# Fitting a minibinder to a hydrophobic patch among charged residues

A surface that mixes exposed hydrophobic side chains with charged ones poses two problems at once. A binder must cover the nonpolar groups closely, and it must compensate any polar group that it separates from water. The DUF488 domain-containing protein of Selenomonas montiformis presents such a site, with phenylalanines and a leucine lying among lysines, glutamines and an aspartate.

Target sequence: MQHIFLLSAYEITAAAFFQKLKQERTDLVLDIRLNNTSQLCGFTKEKDLSFFVSQLTGAAYIHDLDFAPTKQLLDGYIKEHLPWNEYATAYLKLLNQRHGERLWEERYKKYGSVCLLGTETKKRRSHNEVLLDVLQNGF

Starting minibinder, 93 residues: NKDRDVILDYFIEFLEKNEELARKFFDALDKDDPEGLKVARETFKEIMEELLKEASKEGFSESMLKVAREFAKDMEEYLKKRRKEAKDDDDDD

Structure prediction before any mutation:
């Protein structure tokens, strides 16, 4: 069975991030963030993160927008204060519209240990939690 | 490569123990401009100098120290490439 776990790009040091990847024997970091190139991403900006994941841990790094929220949905959650349950439900509907189960089977089932990189903080949940749930419990 | 994995674990642990130096490196890298990338490279060199000194003191073999220097070379090449790319992008409108 596939080992799937979550990491956030926020509220974590680079050292702790890479230590976690080593501890989990990660084969793939799957970045499902809508935005991963802004100054606010810090060490997790795609260019640098892709290099560091490969060099420090040996894992593959892939940014896959098919598993990211749309801008409209994300803005609804972050800027318009859409409640978590409504955001999560809309994100799951989006995954199903995109044929997320088939995409996962085709692209990522071959990896033994997968990190879903999201954007959770102490105050905010992230869509990677929803994806993890359906991968473990069924779409 | 087992030897490289040992060095990478040591490097990550070194960053955890030396939080200020690690933060200086990643903050400088994050500026994503030629001056920031210059500082990032200088800071990485300082990190590796201290790491190699500590590893030697702890009795790492010459073959393991060579692996650590090879890792440092790979990182130096990446940081140089990043700075070259940042300089070229400064000319774009």
């Amino acid at each position: 069975m596939q080992h799937i776990f979550l990491l956030s790009a926020y509220e974590i040091t680079a050292a702790a991030f890479f230590q976690k990847l080593k501890q989990e024997r990660t084969d793939l970091v799957l970045d499902i963030r809508l935005n991963n190139t802004s100054q606010l991403c810090g060490f997790t900006k795609e260019k640098d993160l892709s290099f560091f994941v490969s060099q420090l841990t040996g894992a593959a790094y892939i940014h896959d927008l098919d598993f990211a929220p749309t801008k409209q949905l994300l803005d609804g959650y972050i800027k318009e204060h859409l409640p978590w349950n409504e955001y999560a439900t809309a994100y799951l509907k989006l995954l199903n519209q995109r044929h997320g189960e088939r995409l996962w089977e085709e692209r990522y089932k071959k990896y033994g240990s997968v990190c879903l990189l999201g954007t959770e903080t102490k105050k905010r949940r992230s869509h990677n939690e929803v994806l993890l749930d359906v991968l473990q419990n069924g779409f | 490569n087992k030897d490289r994995d040992v060095i990478l674990d040591y490097f990550i642990e070194f960053l955890e123990k030396n939080e200020e130096l690690a933060r200086k490196f990643f903050d400088a890298l994050d500026k994503d401009d030629p001056e920031g990338l210059k500082v990032a490279r200088e800071t990485f060199k300082e990190i590796m100098e201290e790491l190699l000194k500590e590893a030697s003191k702890e009795g790492f073999s010459e073959s393991m120290l060579k692996v650590a220097r090879e890792f440092a070379k790979d990182m130096e090449e990446y940081l140089k490439k990043r700075r070259k790319e940042a300089k070229d992008d400064d000319d774009d409108d």

All structures and effects on binding described here are computed estimates, untested by experiment.

At the start, binder helix 1 lies against target Ala15, Phe18, Gln19, Lys22, Gln55 and Leu56. Helix 2 meets target Phe52 and the region from Gln39 to Asp48, while helix 4 runs along the stretch from Lys47 to Leu56. Each mutant is made from the best design so far, called the reference, and compared with it.

## 1. D30A

Binder Asp30, in helix 2, forms a salt bridge with target Lys45, rests against Gly42 and makes backbone hydrogen bonds to Gln39 and Lys45. Following D30A, predicted binding is enhanced, and this mutant becomes the reference.

Ala30 keeps the Gly42 contact and the backbone bond to Lys45. The carboxylate may have cost more to desolvate than its salt bridge repaid.

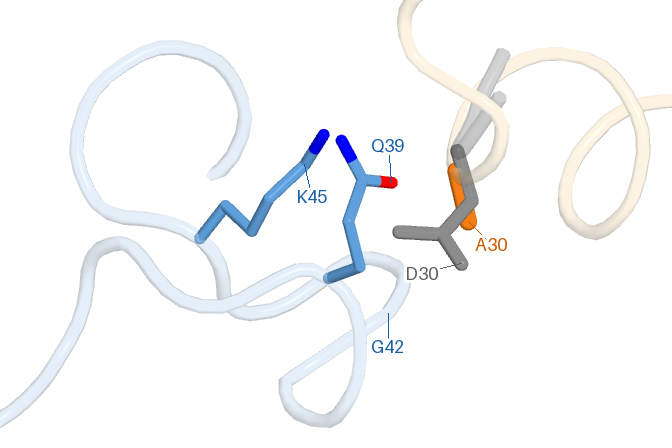
D30A, with the old side chain in gray, the new one in orange, and target Gln39, Gly42 and Lys45 in blue. Only one of the repeated predictions is pictured each time, with dashes for its possible hydrogen bonds; the text follows the consensus of the predictions, so the two can differ.

## 2. L8G

Binder Leu8, in helix 1, lies against target Leu56. The computed verdict on L8G is an improved binder, and the substitution is carried forward.

Gly8 only grazes Leu56. The contacts do not explain the gain, since glycine gives up nonpolar surface and usually destabilizes a helix.

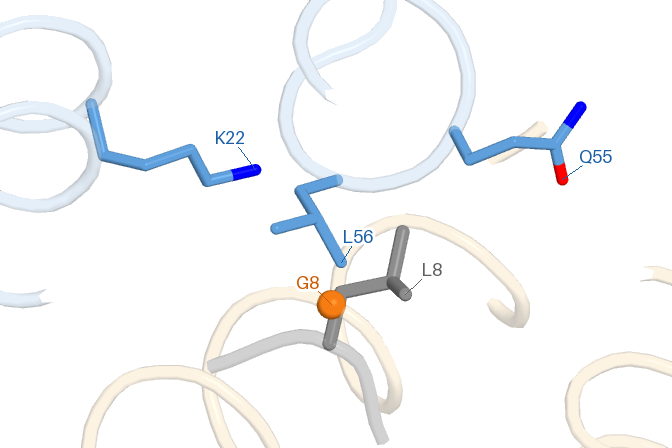
L8G beside target Lys22, Gln55 and Leu56.

## 3. D9E+L29Y

Binder Asp9 forms a salt bridge with target Lys22, and binder Leu29 sits against target Asp48 and Phe52. The prediction flags D9E+L29Y for a large loss of affinity, so the reference stands.

Glu9 touches Lys22 without the salt bridge, which binder Glu13 now makes. Tyr29 keeps both neighbors and hydrogen-bonds to Asp48, while binder Tyr78 loses its bond to the target Lys47 backbone. The larger ring may crowd this region, although the pair does not separate the two effects.

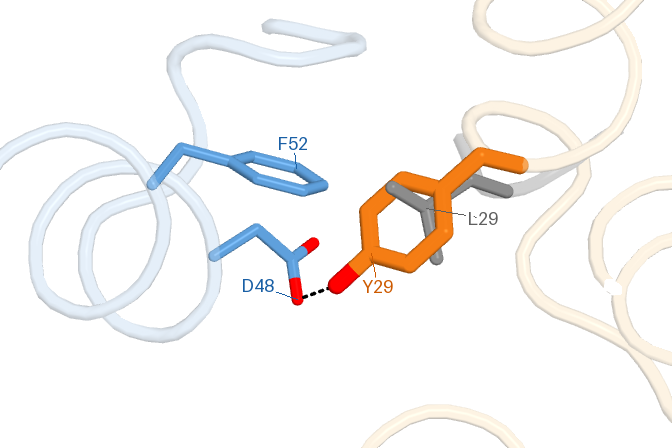
L29Y with target Asp48 and Phe52.

## 4. F25L

Binder Phe25, in helix 2, contacts target Phe52. Per the model, F25L probably leaves affinity about the same, and it is not adopted.

Leu25 makes no lasting contact with the target, which suggests that this particular aromatic pairing contributes little.

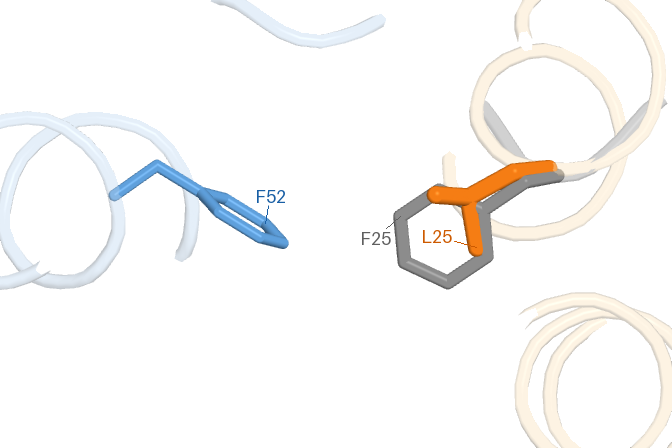
F25L near target Phe52.

## 5. M75I+Y78H

In binder helix 4, Met75 covers target Phe51 and Phe52. Binder Tyr78 touches Phe51 and hydrogen-bonds to target Asp48 and the Lys47 backbone. With M75I+Y78H, modeled binding is stronger, and both substitutions join the reference.

Ile75 covers the same rings. His78 retains the Asp48 bond and the Phe51 contact but loses the bond to Lys47. More compact side chains may fit this surface more easily, though neither substitution can be credited alone.

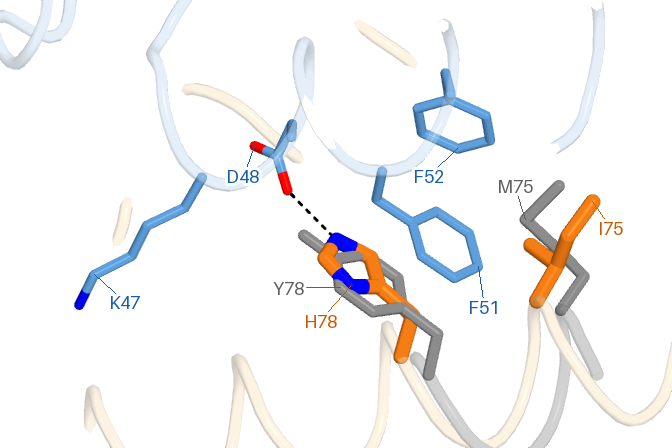
M75I+Y78H against target Lys47, Asp48, Phe51 and Phe52.

## 6. E16A+S63E

In the reference, binder Glu16 only brushes target Ala15 and Gln19, and binder Ser63 has no persistent target contact. The E16A+S63E mutant is predicted to be an equivalent binder and is set aside.

Ala16 and Glu63 remain similarly peripheral. A hydrogen bond appears between binder Glu13 and target Gln19, without evident benefit.

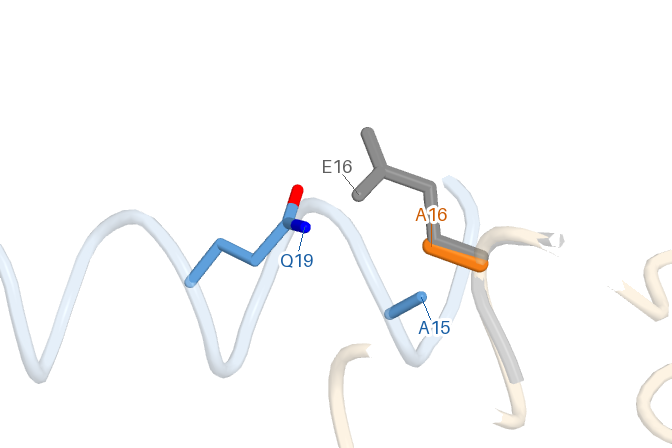
E16A, from the double mutant, with target Ala15 and Gln19.

## 7. E16A

Here binder Glu16, at the fringe of target Ala15 and Gln19, is replaced alone. The calculation points to little change in affinity, and the reference keeps Glu16.

Ala16 skims the same residues, so the carboxylate seems to add little at this edge.

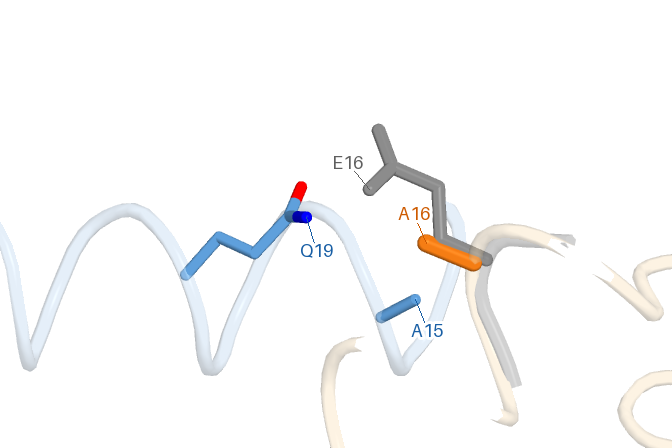
E16A alone, beside target Ala15 and Gln19.

## 8. F71L

Binder Phe71, in helix 4, rests on target Leu56. According to the model, F71L probably does not alter affinity much, and Phe71 stays.

Leu71 also reaches Leu56. A nonpolar side chain appears sufficient here, whether or not it is aromatic.

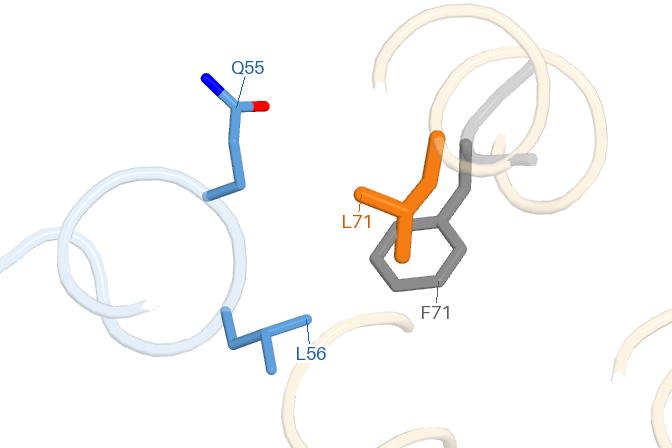
F71L with target Gln55 and Leu56.

## 9. I12L+F71Q

Binder Ile12 nestles among target Ala15, Phe18, Gln19 and Leu56, and binder Phe71 also meets Leu56. Following I12L+F71Q, predicted binding is greatly reduced, and the pair is discarded.

Leu12 holds only Phe18 and Gln19, and Gln71 scarcely reaches target Gln55. Binder Arg4 loses its bond to Gln55, and binder Phe26 leaves target Phe52. Uncovering Leu56 from both positions is a plausible cause, but each substitution's share is unknown.

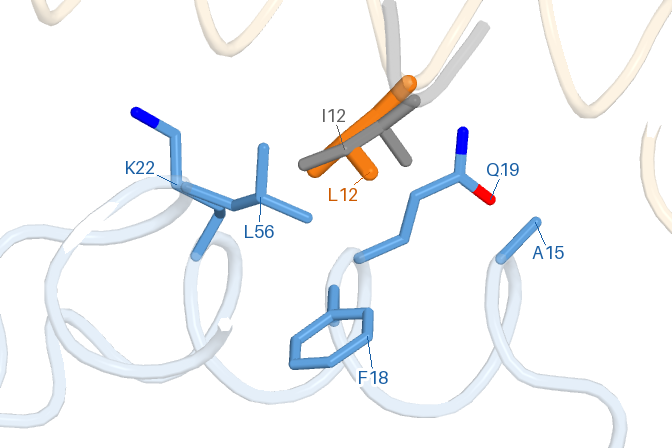
I12L among target Ala15, Phe18, Gln19, Lys22 and Leu56.

## 10. I12V

This substitution removes one carbon from binder Ile12, which contacts target Ala15, Phe18, Gln19 and Leu56. The modeled verdict is a comparable binder, so Ile12 remains.

Val12 loses only Ala15, while binder Phe26 gains contact with Phe18. Valine shares isoleucine's branching at the beta carbon, which may preserve the packing that matters.

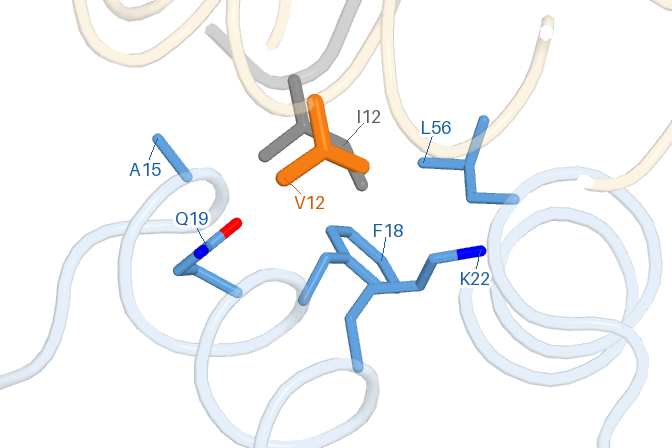
I12V surrounded by target Ala15, Phe18, Gln19, Lys22 and Leu56.

## 11. A30N+K31E

Binder Ala30 touches target Gly42 and bonds through its backbone to Lys45, while the backbone of binder Lys31 bonds to target Gln39. The prediction marks A30N+K31E as roughly neutral for affinity, and neither substitution is kept.

Asn30 adds hydrogen bonds to Gln39 and Lys45, and Glu31 preserves the backbone bond. The new bonds may merely replace bonds to water. The tolerance of asparagine also fits the idea that aspartate's drawback at position 30 is its charge.

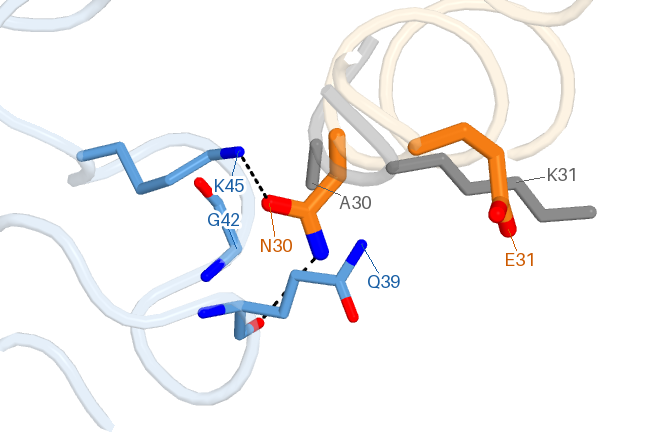
A30N+K31E with target Gln39, Gly42 and Lys45.

## 12. L29F

In the current reference, binder Leu29 lies against target Asp48. Per the model, L29F probably lowers affinity sharply, and leucine is retained.

Phe29 touches both Asp48 and target Phe52, but binder Ile12 loses target Leu56. A bulky ring may shift the binder and spoil packing elsewhere. This reading also fits the predicted loss with D9E+L29Y.

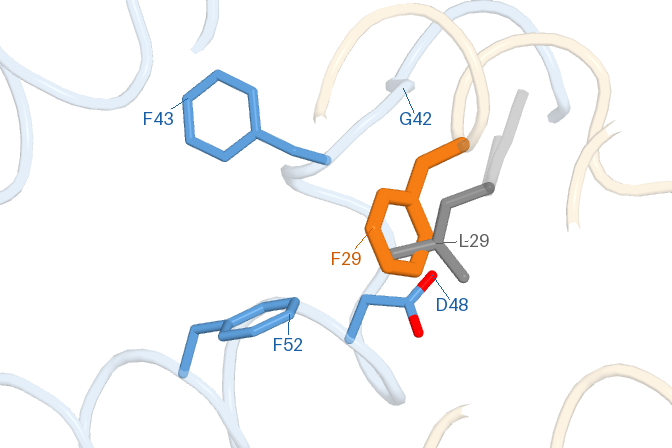
L29F near target Gly42, Phe43, Asp48 and Phe52.

## 13. R4Q+I12M

Binder Arg4 hydrogen-bonds to target Gln55, and binder Ile12 spans target Ala15, Phe18, Gln19 and Leu56. After R4Q+I12M, computed binding is much weaker, and the reference is unchanged.

Gln4 has no stable target partner, Met12 keeps only Phe18 and Leu56, and binder Phe26 loses target Phe52. Flexible, unbranched methionine may fit poorly, but the missing hydrogen bond could also contribute.

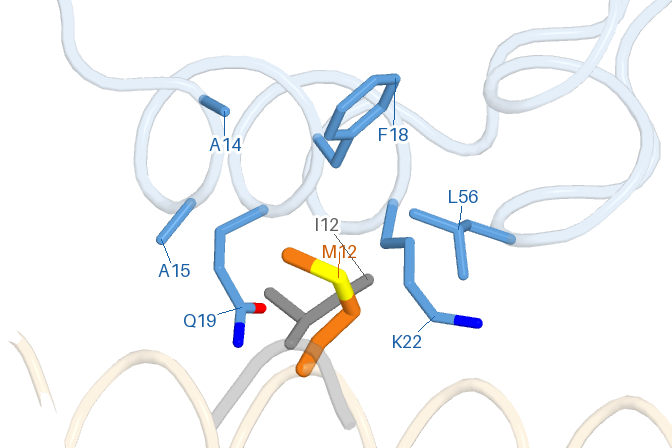
I12M with target Ala14, Ala15, Phe18, Gln19, Lys22 and Leu56.

## 14. I12S

Serine now replaces binder Ile12 amid target Ala15, Phe18, Gln19 and Leu56. The I12S mutant is predicted to be an impaired binder and is not carried forward.

Ser12 makes only glancing contact with target Lys22 and Leu56. A small polar group probably leaves the hydrophobic surface poorly covered, and new contacts from binder Asp9, Phe26 and Phe71 do not appear to compensate.

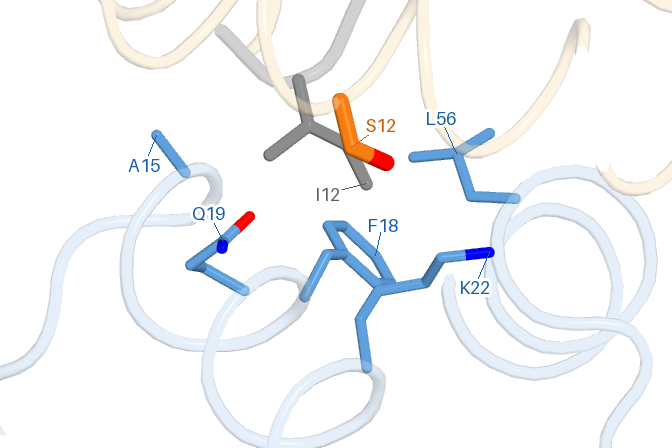
I12S facing target Ala15, Phe18, Gln19, Lys22 and Leu56.

## 15. D9Q

Binder Asp9 pairs its charge with target Lys22. The calculation suggests that D9Q makes little difference to affinity, and Asp9 stays.

Gln9 lies along Lys22 and hydrogen-bonds to target Gln19. The salt bridge thus seems replaceable, which adds to the suspicion that tyrosine drives the result for D9E+L29Y.

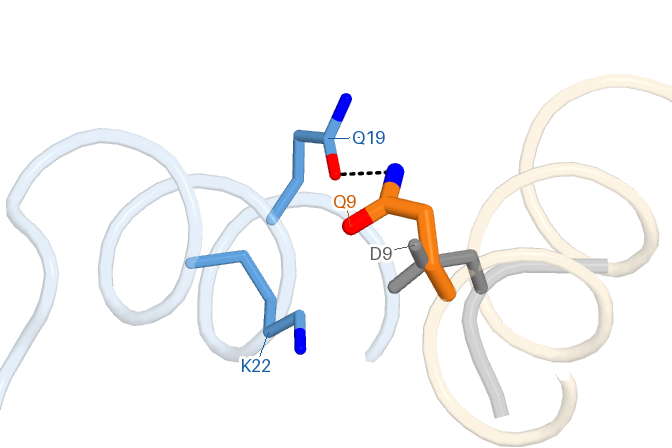
D9Q beside target Gln19 and Lys22.

## 16. D93N

Asp93, in the binder's terminal loop, has no sustained contact with the target. In the model, D93N probably leaves affinity much as it is, and it is not adopted.

Asn93 likewise finds no target partner, which presumably explains the indifference.

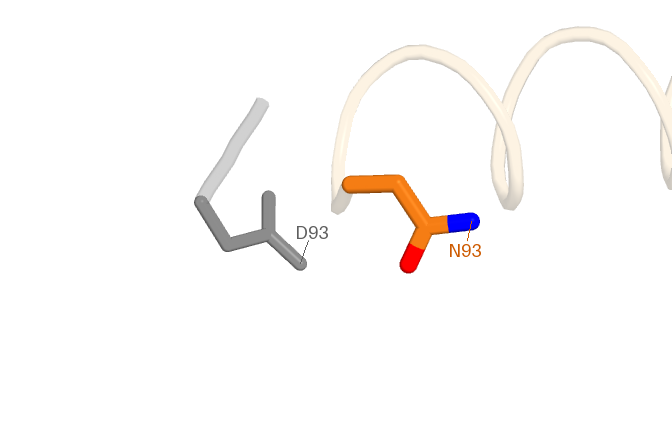
D93N, with the old binder overlaid on the new pose and no target residue near enough to draw.

## The final design and what the site favors

The best design is the fifth mutant, which carries L8G+D30A+M75I+Y78H. It is predicted to bind far better than the starting design, and its interface is modeled with confidence.

Final sequence: NKDRDVIGDYFIEFLEKNEELARKFFDALAKDDPEGLKVARETFKEIMEELLKEASKEGFSESMLKVAREFAKDIEEHLKKRRKEAKDDDDDD

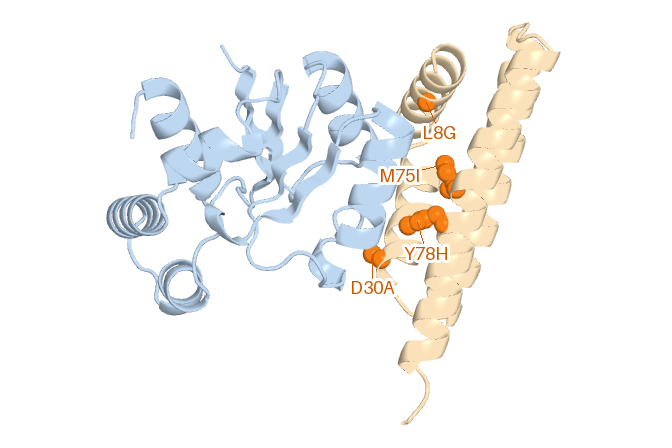
The final complex, with the target in pale blue, the binder in pale orange and the side chains that differ from the start as orange spheres.

The predictions favor a closely fitted nonpolar center. Binder position 12 does best with isoleucine or valine against target Phe18, Gln19 and Leu56, and position 29 with leucine beside target Asp48. Position 71 accepts phenylalanine or leucine over Leu56. Binder Ile75 and His78 are favored as a pair, covering target Phe51 and Phe52 and bonding to Asp48. Binder Phe11 and Phe26 extend the packing, although no mutant tests them.

Around this center, the predictions favor glycine over leucine at binder position 8 and an uncharged residue at 30, and they tolerate the changes at 16, 25, 31, 63 and 93. Binder Asp32, Arg82 and Glu85 form salt bridges of untested value with target Lys45, Asp48 and Lys47, respectively.

The modeled results argue against an aromatic ring at binder position 29, serine at 12, and the pairs I12L+F71Q and R4Q+I12M. On this target, they favor preserving the nonpolar fit over adding hydrogen bonds at the rim.